Side-chain replacements in a nanobody against a Cupriavidus DUF6950 protein

The target, a DUF6950 domain-containing protein from Cupriavidus: MKRLTDWPTRLADFIEARRARAFSWGDSDCCLFVCDGIEAMTGTDPGERWRGLYQSEKGARRVLRDNGGVAGLASLILGSPRPPALAGRGDVVLIDTPGGEALALCVGANIVAQGVAGLEFHPISAAKAAWKI

The starting binder, a 122-residue nanobody: QVQLQESGGGLVQAGGSLRLSCAVSGSISSIIFLDWYRQAPGKQRELVASLILSEYTRYADSVKGRFTITRDNAKNTVYLQMNSLKPEDTAVYYCHASTFSESRGGRLVDYWGQGTQVTVSS

Predicted complex (target, then binder):
């Protein structure tokens, strides 16, 4: 995957478009939100093979369990994880949430994840691991 | 907590210009979106201009090329420069900020100014 020339603008547009989109398993969830963000920046959907495999929390948890959890699946799709201090704008990070681990996108000093009713932002210090995009 | 106060509204002839100001105070560093909305009588409030992540600007189609959103970080003030004004631009204009709050789990919280009237006479 390679970033498109105008990837910073595409990332901003993606975030604007997702302001109020609600969490939905199999559509915009703890992993697929980030896959949509990568697609916006690169034109390639890294989650394509996993779309349609689940539509519920139970189904999502089975897919995650079979692939080493959120971190394992992210490493399978995106390559080896890096220390979170190396995350830059447009990179993927791993965070903890009350519902378990989730992926987020780095947008500078902050990171953004899919929340229940829309976007949730956290400082970059919340990141546990990173993947270069 | 963010406080927003608009100023600069008024009466202007069609073809004229006006600059709205929004003074921003409080927890400014957690602002993700800084926007101008407007609401004409009998219509729904609509997004006019957006400043995303303190850097990227977007405009409604009806105002592209005529309106410009800018920010003066030294004054913590957001501006909406409105040129080539039309009677259709008549509305109450609202400054809006979406901020995140760590105490609310990173959720965005919306803050609105009181609004400032812009009236464009034909």
């Amino acid at each position: 995957m390679k970033r498109l020339t105008d990837w910073p603008t595409r990332l901003a547009d993606f975030i604007e478009a997702r302001r109020a989109r609600a969490f939905s398993w199999g559509d915009s969830d703890c992993c697929l939100f980030v896959c949509d963000g990568i697609e916006a920046m690169t034109g390639t959907d890294p989650g394509e093979r996993w779309r349609g495999l689940y539509q519920s929390e139970k189904g999502a948890r089975r897919v995650l369990r079979d692939n080493g959890g959120v971190a394992g699946l992210a490493s399978l799709i995106l390559g080896s994880p890096r220390p979170p201090a190396l995350a830059g704008r447009g990179d993927v990070v791993l965070i903890d949430t009350p519902g378990g681990e989730a992926l987020a996108l780095c947008v500078g000093a902050n990171i953004v994840a899919q929340g229940v009713a829309g976007l949730e932002f956290h400082p970059i210090s919340a990141a546990k691991a990173a993947w270069k995009i | 907590q963010v406080q927003l106060q608009e100023s600069g509204g008024g009466l202007v002839q069609a073809g004229g210009s006006l600059r709205l100001s929004c003074a921003v105070s409080g927890s400014i560093s957690s602002i993700i979106f800084l926007d101008w909305y407007r609401q004409a009588p009998g219509k729904q409030r609509e997004l006019v201009a957006s400043l995303i992540l303190s850097e990227y600007t977007r405009y409604a189609d009806s105002v592209k090329g005529r309106f410009t959103i800018t920010r003066d970080n030294a004054k913590n003030t957001v501006y909406l420069q409105m040129n080539s004004l039309k009677p259709e631009d008549t509305a109450v204009y609202y400054c809006h900020a979406s901020t995140f709050s760590e105490s609310r789990g990173g959720r965005l919280v919306d803050y609105w100014g009181q609004g400032t009237q812009v009236t464009v006479s034909s």

The site on the target combines a helical face (Pro8, Thr9, Ala12, Asp13, Ile15, Glu16), strand residues (Asn110 and Leu119 to His122) and loop residues (Arg19, Arg89, Val107). The nanobody meets it with all three binding loops, CDR1 to CDR3. Numbering runs sequentially along each chain and follows no antibody scheme.

All structures and binding effects here are computed estimates, untested by experiment. Each step makes one or more replacements in the reference, the best design up to that point.

1. How would you characterise the impact of R58Y on the bound state? It is predicted to be destabilised. Arg58 in CDR2 forms a salt bridge with the target's Asp13, whereas the neutral tyrosine rests against nearby Glu16. The binder's Phe33 and Ile52 lose contact with that glutamate, and its Phe100 leaves target Asn110. The missing charge pair is a likely cause, and the starting design remains the reference.

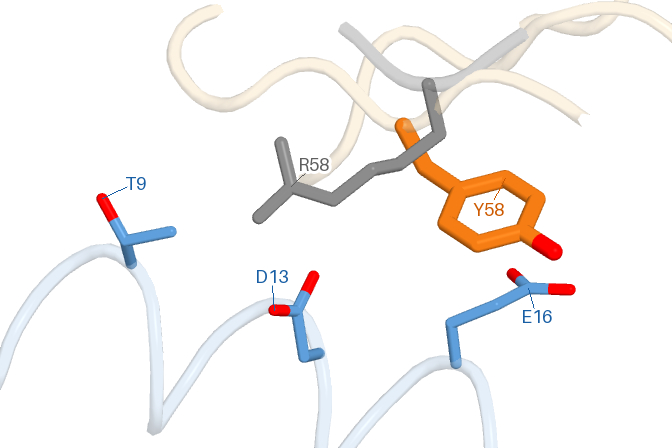
R58Y near target Thr9, Asp13 and Glu16, with the old side chain in gray, the new one in orange and target residues in blue. Dashes in these pictures mark polar contacts in a single prediction; a bond that most other predictions lack is treated as absent in the text.

2. Say we engineer I32G and E55S into the binder. Gain, loss, or no real change in binding? A large predicted loss. In the reference, Ile32 of CDR1 lies against target Phe121, and Glu55 of CDR2 pairs with target Arg89. The variant cannot be placed reliably on the target and is dropped. Losing the hydrophobic side chain, the charge or both could be responsible.

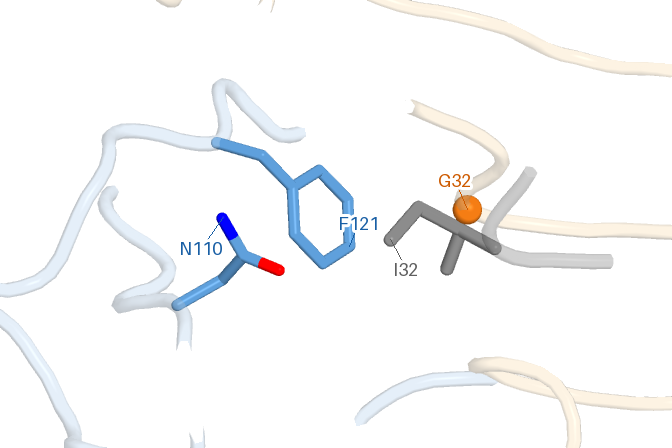
I32G with target Asn110 and Phe121.

3. Is the variant with S98Q and F100S a stronger binder? Yes, it is predicted to be stronger. In CDR3, Ser98 only grazes target Arg19, while the longer glutamine reaches it with a hydrogen bond. Phe100 sits against target Asn110 and Phe121, while serine just brushes the latter. The binder's Phe33 also trades contact with target Glu16 for Phe121. The new bond may help, as may removing a bulky ring, but their effects cannot be separated. Both replacements enter the reference.

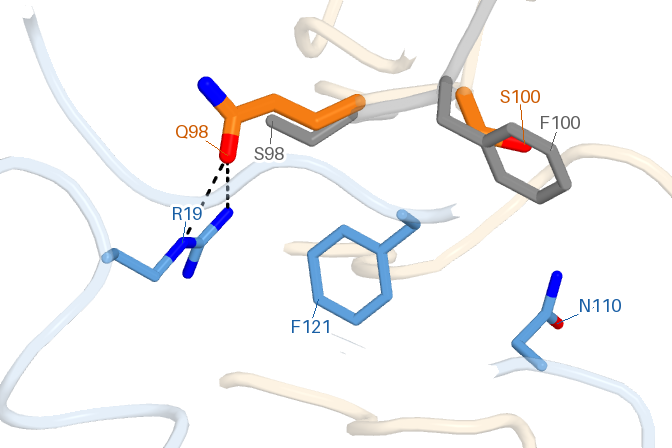
S98Q and F100S with target Arg19, Asn110 and Phe121.

4. What do R58Y and R107Y together do to the bound state? They greatly destabilise it in the model. The binder's Arg58 contacts target Asp13 and Glu16, forming a salt bridge with the first, and Arg107 in CDR3 lies along target Glu120. No dependable bound arrangement emerges for the variant, so the reference stands. Removing two positive charges beside acidic residues plausibly spoils the electrostatic match.

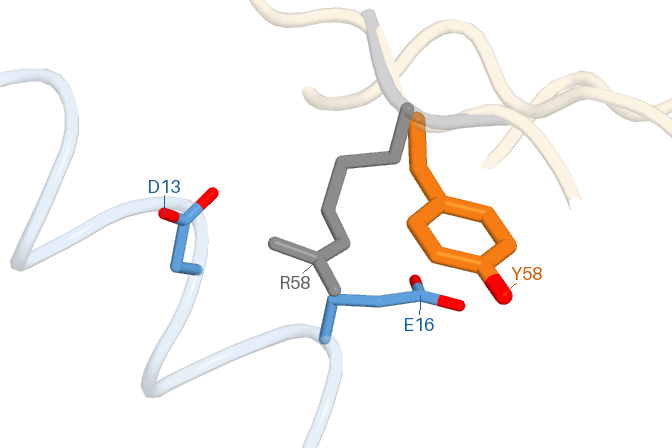
R58Y with target Asp13 and Glu16, the variant overlaid on the reference's pose.

5. Say we introduce L53D and L108Y. Does binding gain, lose or stay level? It is predicted to lose. Leu53 in CDR2 touches target Val107, and aspartate keeps that contact while adding a hydrogen bond to target Asn110. In CDR3, Tyr108 retains leucine's contact with target Phe121 and also reaches Leu119. Meanwhile, the binder's Tyr56 shifts its hydrogen bond from target Arg89 to the backbone of Val107. The cost of stripping water from polar groups may outweigh the added contacts. Neither replacement is kept.

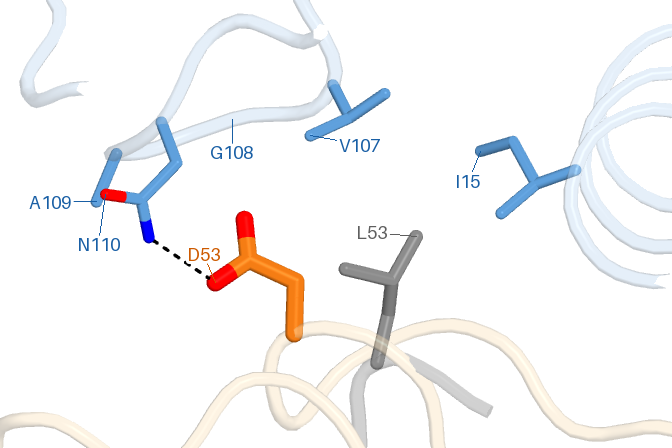
L53D among target Ile15, Val107, Gly108, Ala109 and Asn110.

6. Is the variant with I52A and G106E a stronger binder? No, it is predicted to be far weaker. Ile52 in CDR2 leans on target Glu16, and Gly106 in CDR3 shares a backbone-to-backbone hydrogen bond with target Phe121. The variant's placement is uncertain, and it is set aside. Alanine may leave a gap, or glutamate may disfavor a close backbone approach that glycine allows.

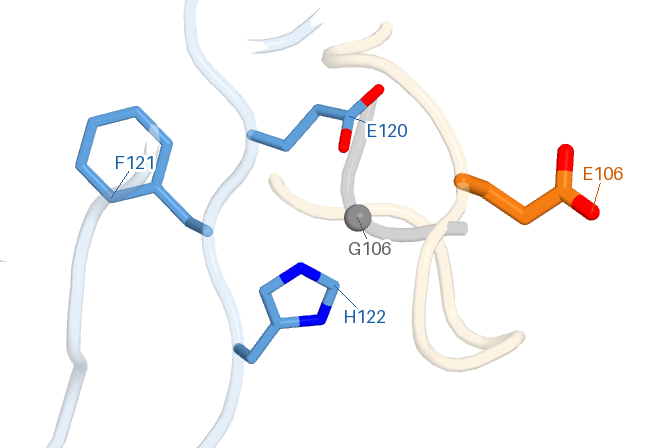
G106E with target Glu120, Phe121 and His122, the variant overlaid on the reference's pose.

7. How would you characterise the impact of F33P and G105K on the bound state? The prediction is severe destabilisation. Phe33 in CDR1 nestles among target Ile15, Arg19 and Phe121, while Gly105 in CDR3 skims target Glu120 and His122. The model finds no convincing complex for the variant. Proline removes the aromatic ring and restricts the backbone, and lysine adds bulk to a flexible position, so either could disturb the fit. The reference is unchanged.

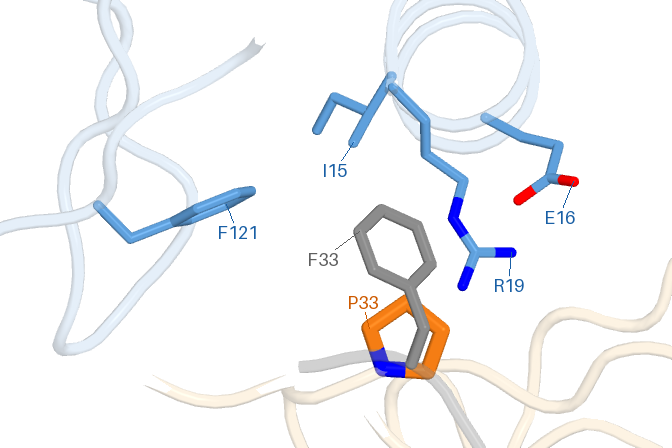
F33P with target Ile15, Glu16, Arg19 and Phe121, the variant overlaid on the reference's pose.

8. Say we engineer L108F alone. Gain, loss, or no real change? A predicted loss. Both leucine and phenylalanine meet target Phe121, but the larger ring finds no new partner, and the binder's Phe33 loses its own contact there. Leucine may simply fit the space better, although the contacts do not settle the reason. Leu108 stays.

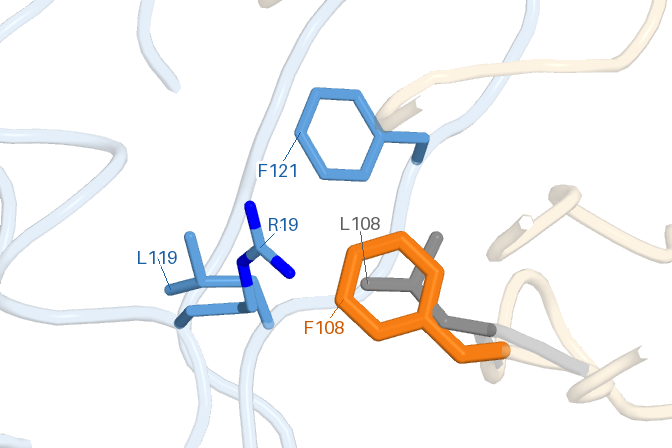
L108F with target Arg19, Leu119 and Phe121.

9. Do S100P and E102R make a stronger binder? Yes, according to the prediction. Proline settles against target Phe121, which Ser100 hardly reaches. Glu102 makes a glancing contact with target Pro123, and arginine has no lasting partner. The binder's Phe33 regains target Glu16, while its Gln98 loses the hydrogen bond to target Arg19. Proline may offer a compact nonpolar surface and stiffen CDR3, though the charge reversal could also contribute. Both replacements are carried forward.

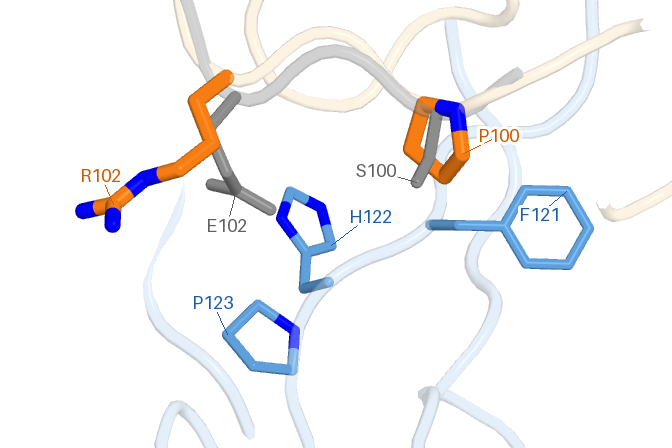
S100P and E102R with target Phe121, His122 and Pro123.

10. How do F33L and D35W affect the bound state? It is destabilised in the model. The binder's Phe33 spans target Ile15, Glu16 and Arg19, of which leucine keeps only Glu16. Asp35 in CDR1 forms a salt bridge with Arg19, whereas tryptophan lies against that arginine and hydrogen-bonds to Glu16. CDR2 gains contacts with target Ala12 and Ile15, but these apparently cannot make up for the combined change in shape and charge. The reference stands.

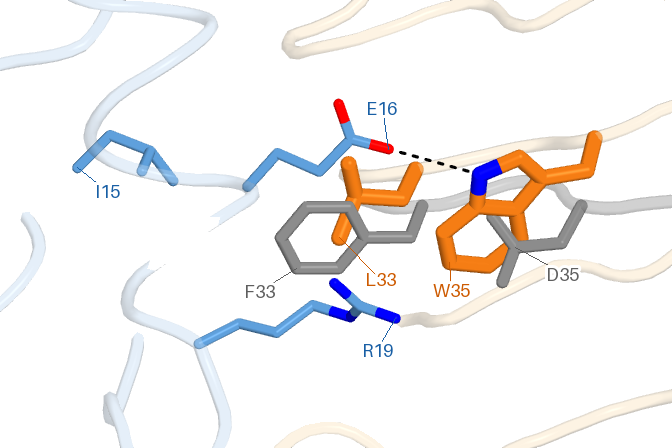
F33L and D35W with target Ile15, Glu16 and Arg19.

11. Say we put I52L and Y56G into CDR2. Gain, loss, or no real change? A large computed loss. Ile52 adjoins target Glu16, and Tyr56 covers target Pro8, Thr9 and Ala12 while hydrogen-bonding to Arg89. The variant has no trustworthy position on the target and is discarded. Deleting the tyrosine ring is the more drastic chemical change, but leucine's different branching may matter too.

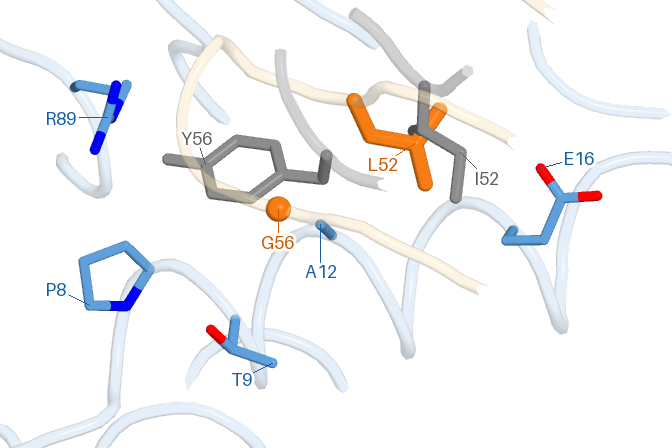
I52L and Y56G with target Pro8, Thr9, Ala12, Glu16 and Arg89.

12. Is the variant with L53Y and R58L a stronger binder? No, it is expected to be weaker. Tyr53 meets target Val107 just as leucine does, while Leu58 gives up the salt bridge to target Asp13 and touches Glu16. The binder's Gln98 recovers its bond to target Arg19, but its Phe33 loses Glu16. The resemblance to step 1 suggests that the lost charge matters, without clearing the tyrosine. Neither replacement is retained.

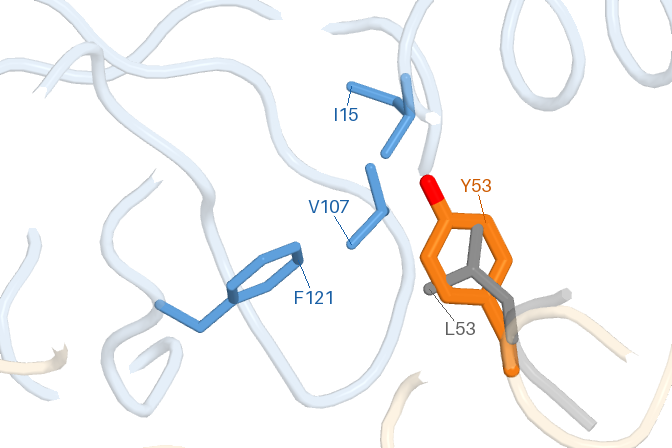
L53Y with target Ile15, Val107 and Phe121.

13. How would you characterise the impact of Q98F and R107I on the bound state? It is predicted to be less stable. Phe98 presses against target Arg19, which Gln98 only grazes in this reference. Arg107 lies along target Glu120, whereas isoleucine makes only faint contact with it and Leu119. The binder's Leu53 gains target Ala12. Both replacements put nonpolar groups beside charged target residues, a plausible mismatch, and both are dropped.

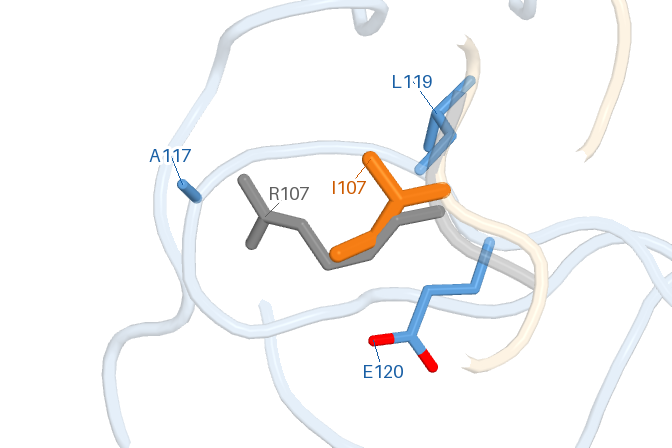
R107I with target Ala117, Leu119 and Glu120.

14. Say we engineer R58Y alone into the present reference, with its altered CDR3. Gain, loss, or no real change? A large predicted loss. Arg58 still pairs with target Asp13 in the reference, and the tyrosine variant yields no reliable complex. This single replacement supports the inference that arginine's charge and reach suit this spot. Arg58 stays.

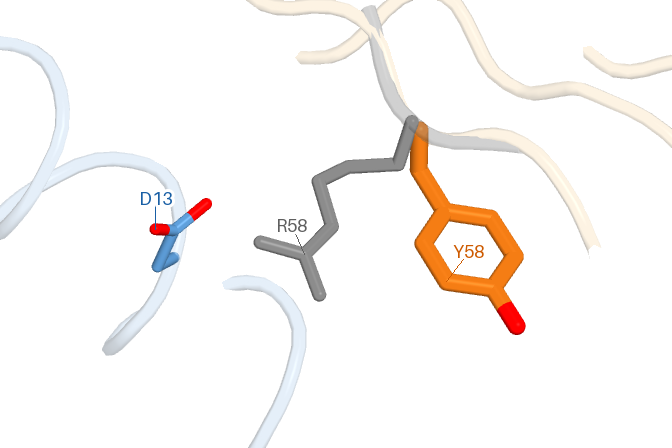
R58Y with target Asp13, the variant overlaid on the reference's pose.

15. Is the D110N variant a stronger binder? Yes, its modelled binding is stronger. Neither aspartate nor asparagine at this CDR3 position keeps contact with the target, but the binder's Gln98 regains its hydrogen bond to target Arg19. Direct contacts do not explain the result, which may reflect a change in loop shape or overall charge. The replacement joins the reference.

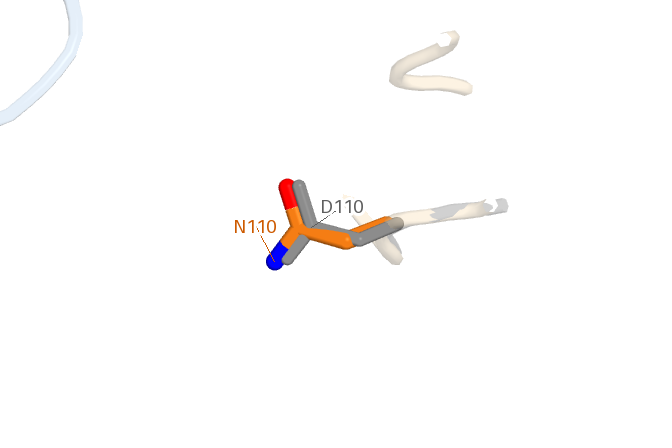
D110N in the binder, with no target residue near enough to be drawn.

16. What does Y56M do to the bound state? It is predicted to destabilise it. The binder's Tyr56 contacts target Pro8, Thr9 and Ala12 and hydrogen-bonds to Arg89, while methionine keeps only Ala12. Although the binder's Phe33 gains target Phe121, a flexible chain seems a poor substitute for a broad ring with a hydroxyl group. Tyr56 is kept.

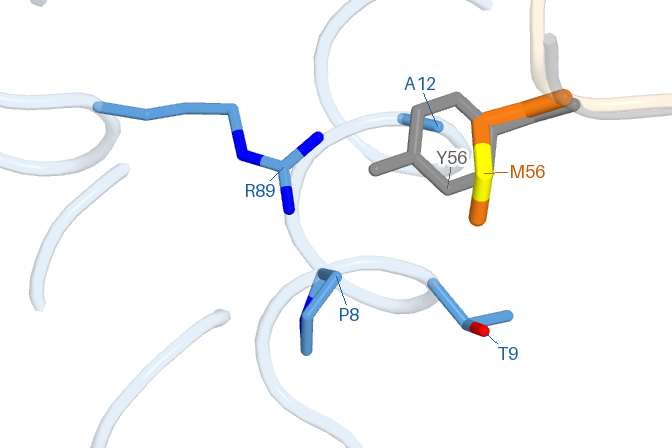
Y56M with target Pro8, Thr9, Ala12 and Arg89.

The best design overall comes from step 15. It carries S98Q, F100P, E102R and D110N, all in CDR3, and is predicted to bind far better than the starting nanobody, with a confidently modelled interface.

Its sequence: QVQLQESGGGLVQAGGSLRLSCAVSGSISSIIFLDWYRQAPGKQRELVASLILSEYTRYADSVKGRFTITRDNAKNTVYLQMNSLKPEDTAVYYCHAQTPSRSRGGRLVNYWGQGTQVTVSS

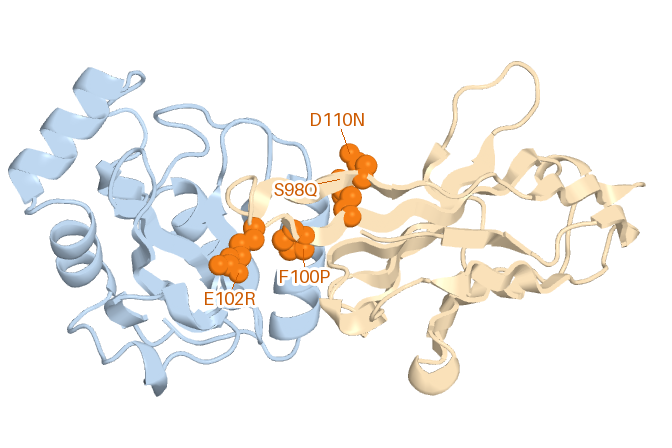
The whole final complex, with the target in pale blue, the binder in pale orange and side chains that differ from the start as orange spheres.

What does this target want from a binder? The predictions favor complementary partners for its charged residues. Target Arg19 takes a salt bridge from the binder's Asp35 and hydrogen bonds from Ser50 and Gln98, while target Arg89 engages the binder's Glu55 and Tyr56. The binder's Arg107 lies beside target Glu120. Arginine is also favored at binder position 58, although its earlier salt bridge to target Asp13 is not among the final model's contacts.

Along the target's helix, the predictions favor the binder's aromatic Phe33 and Tyr56 together with Ile52, with Leu53 against nearby target Val107. Around target Phe121, they favor the binder's aliphatic Ile32, Pro100 and Leu108, plus a backbone hydrogen bond from Gly106. Away from the contact surface, asparagine is preferred to aspartate at binder position 110.

The evidence is clearest at binder positions 56, 58, 108 and 110, each changed on its own. The predictions argue against removing charged partners, trimming the aromatic side chains on the helix, or placing an aromatic ring at position 108, even when the variant picks up other contacts.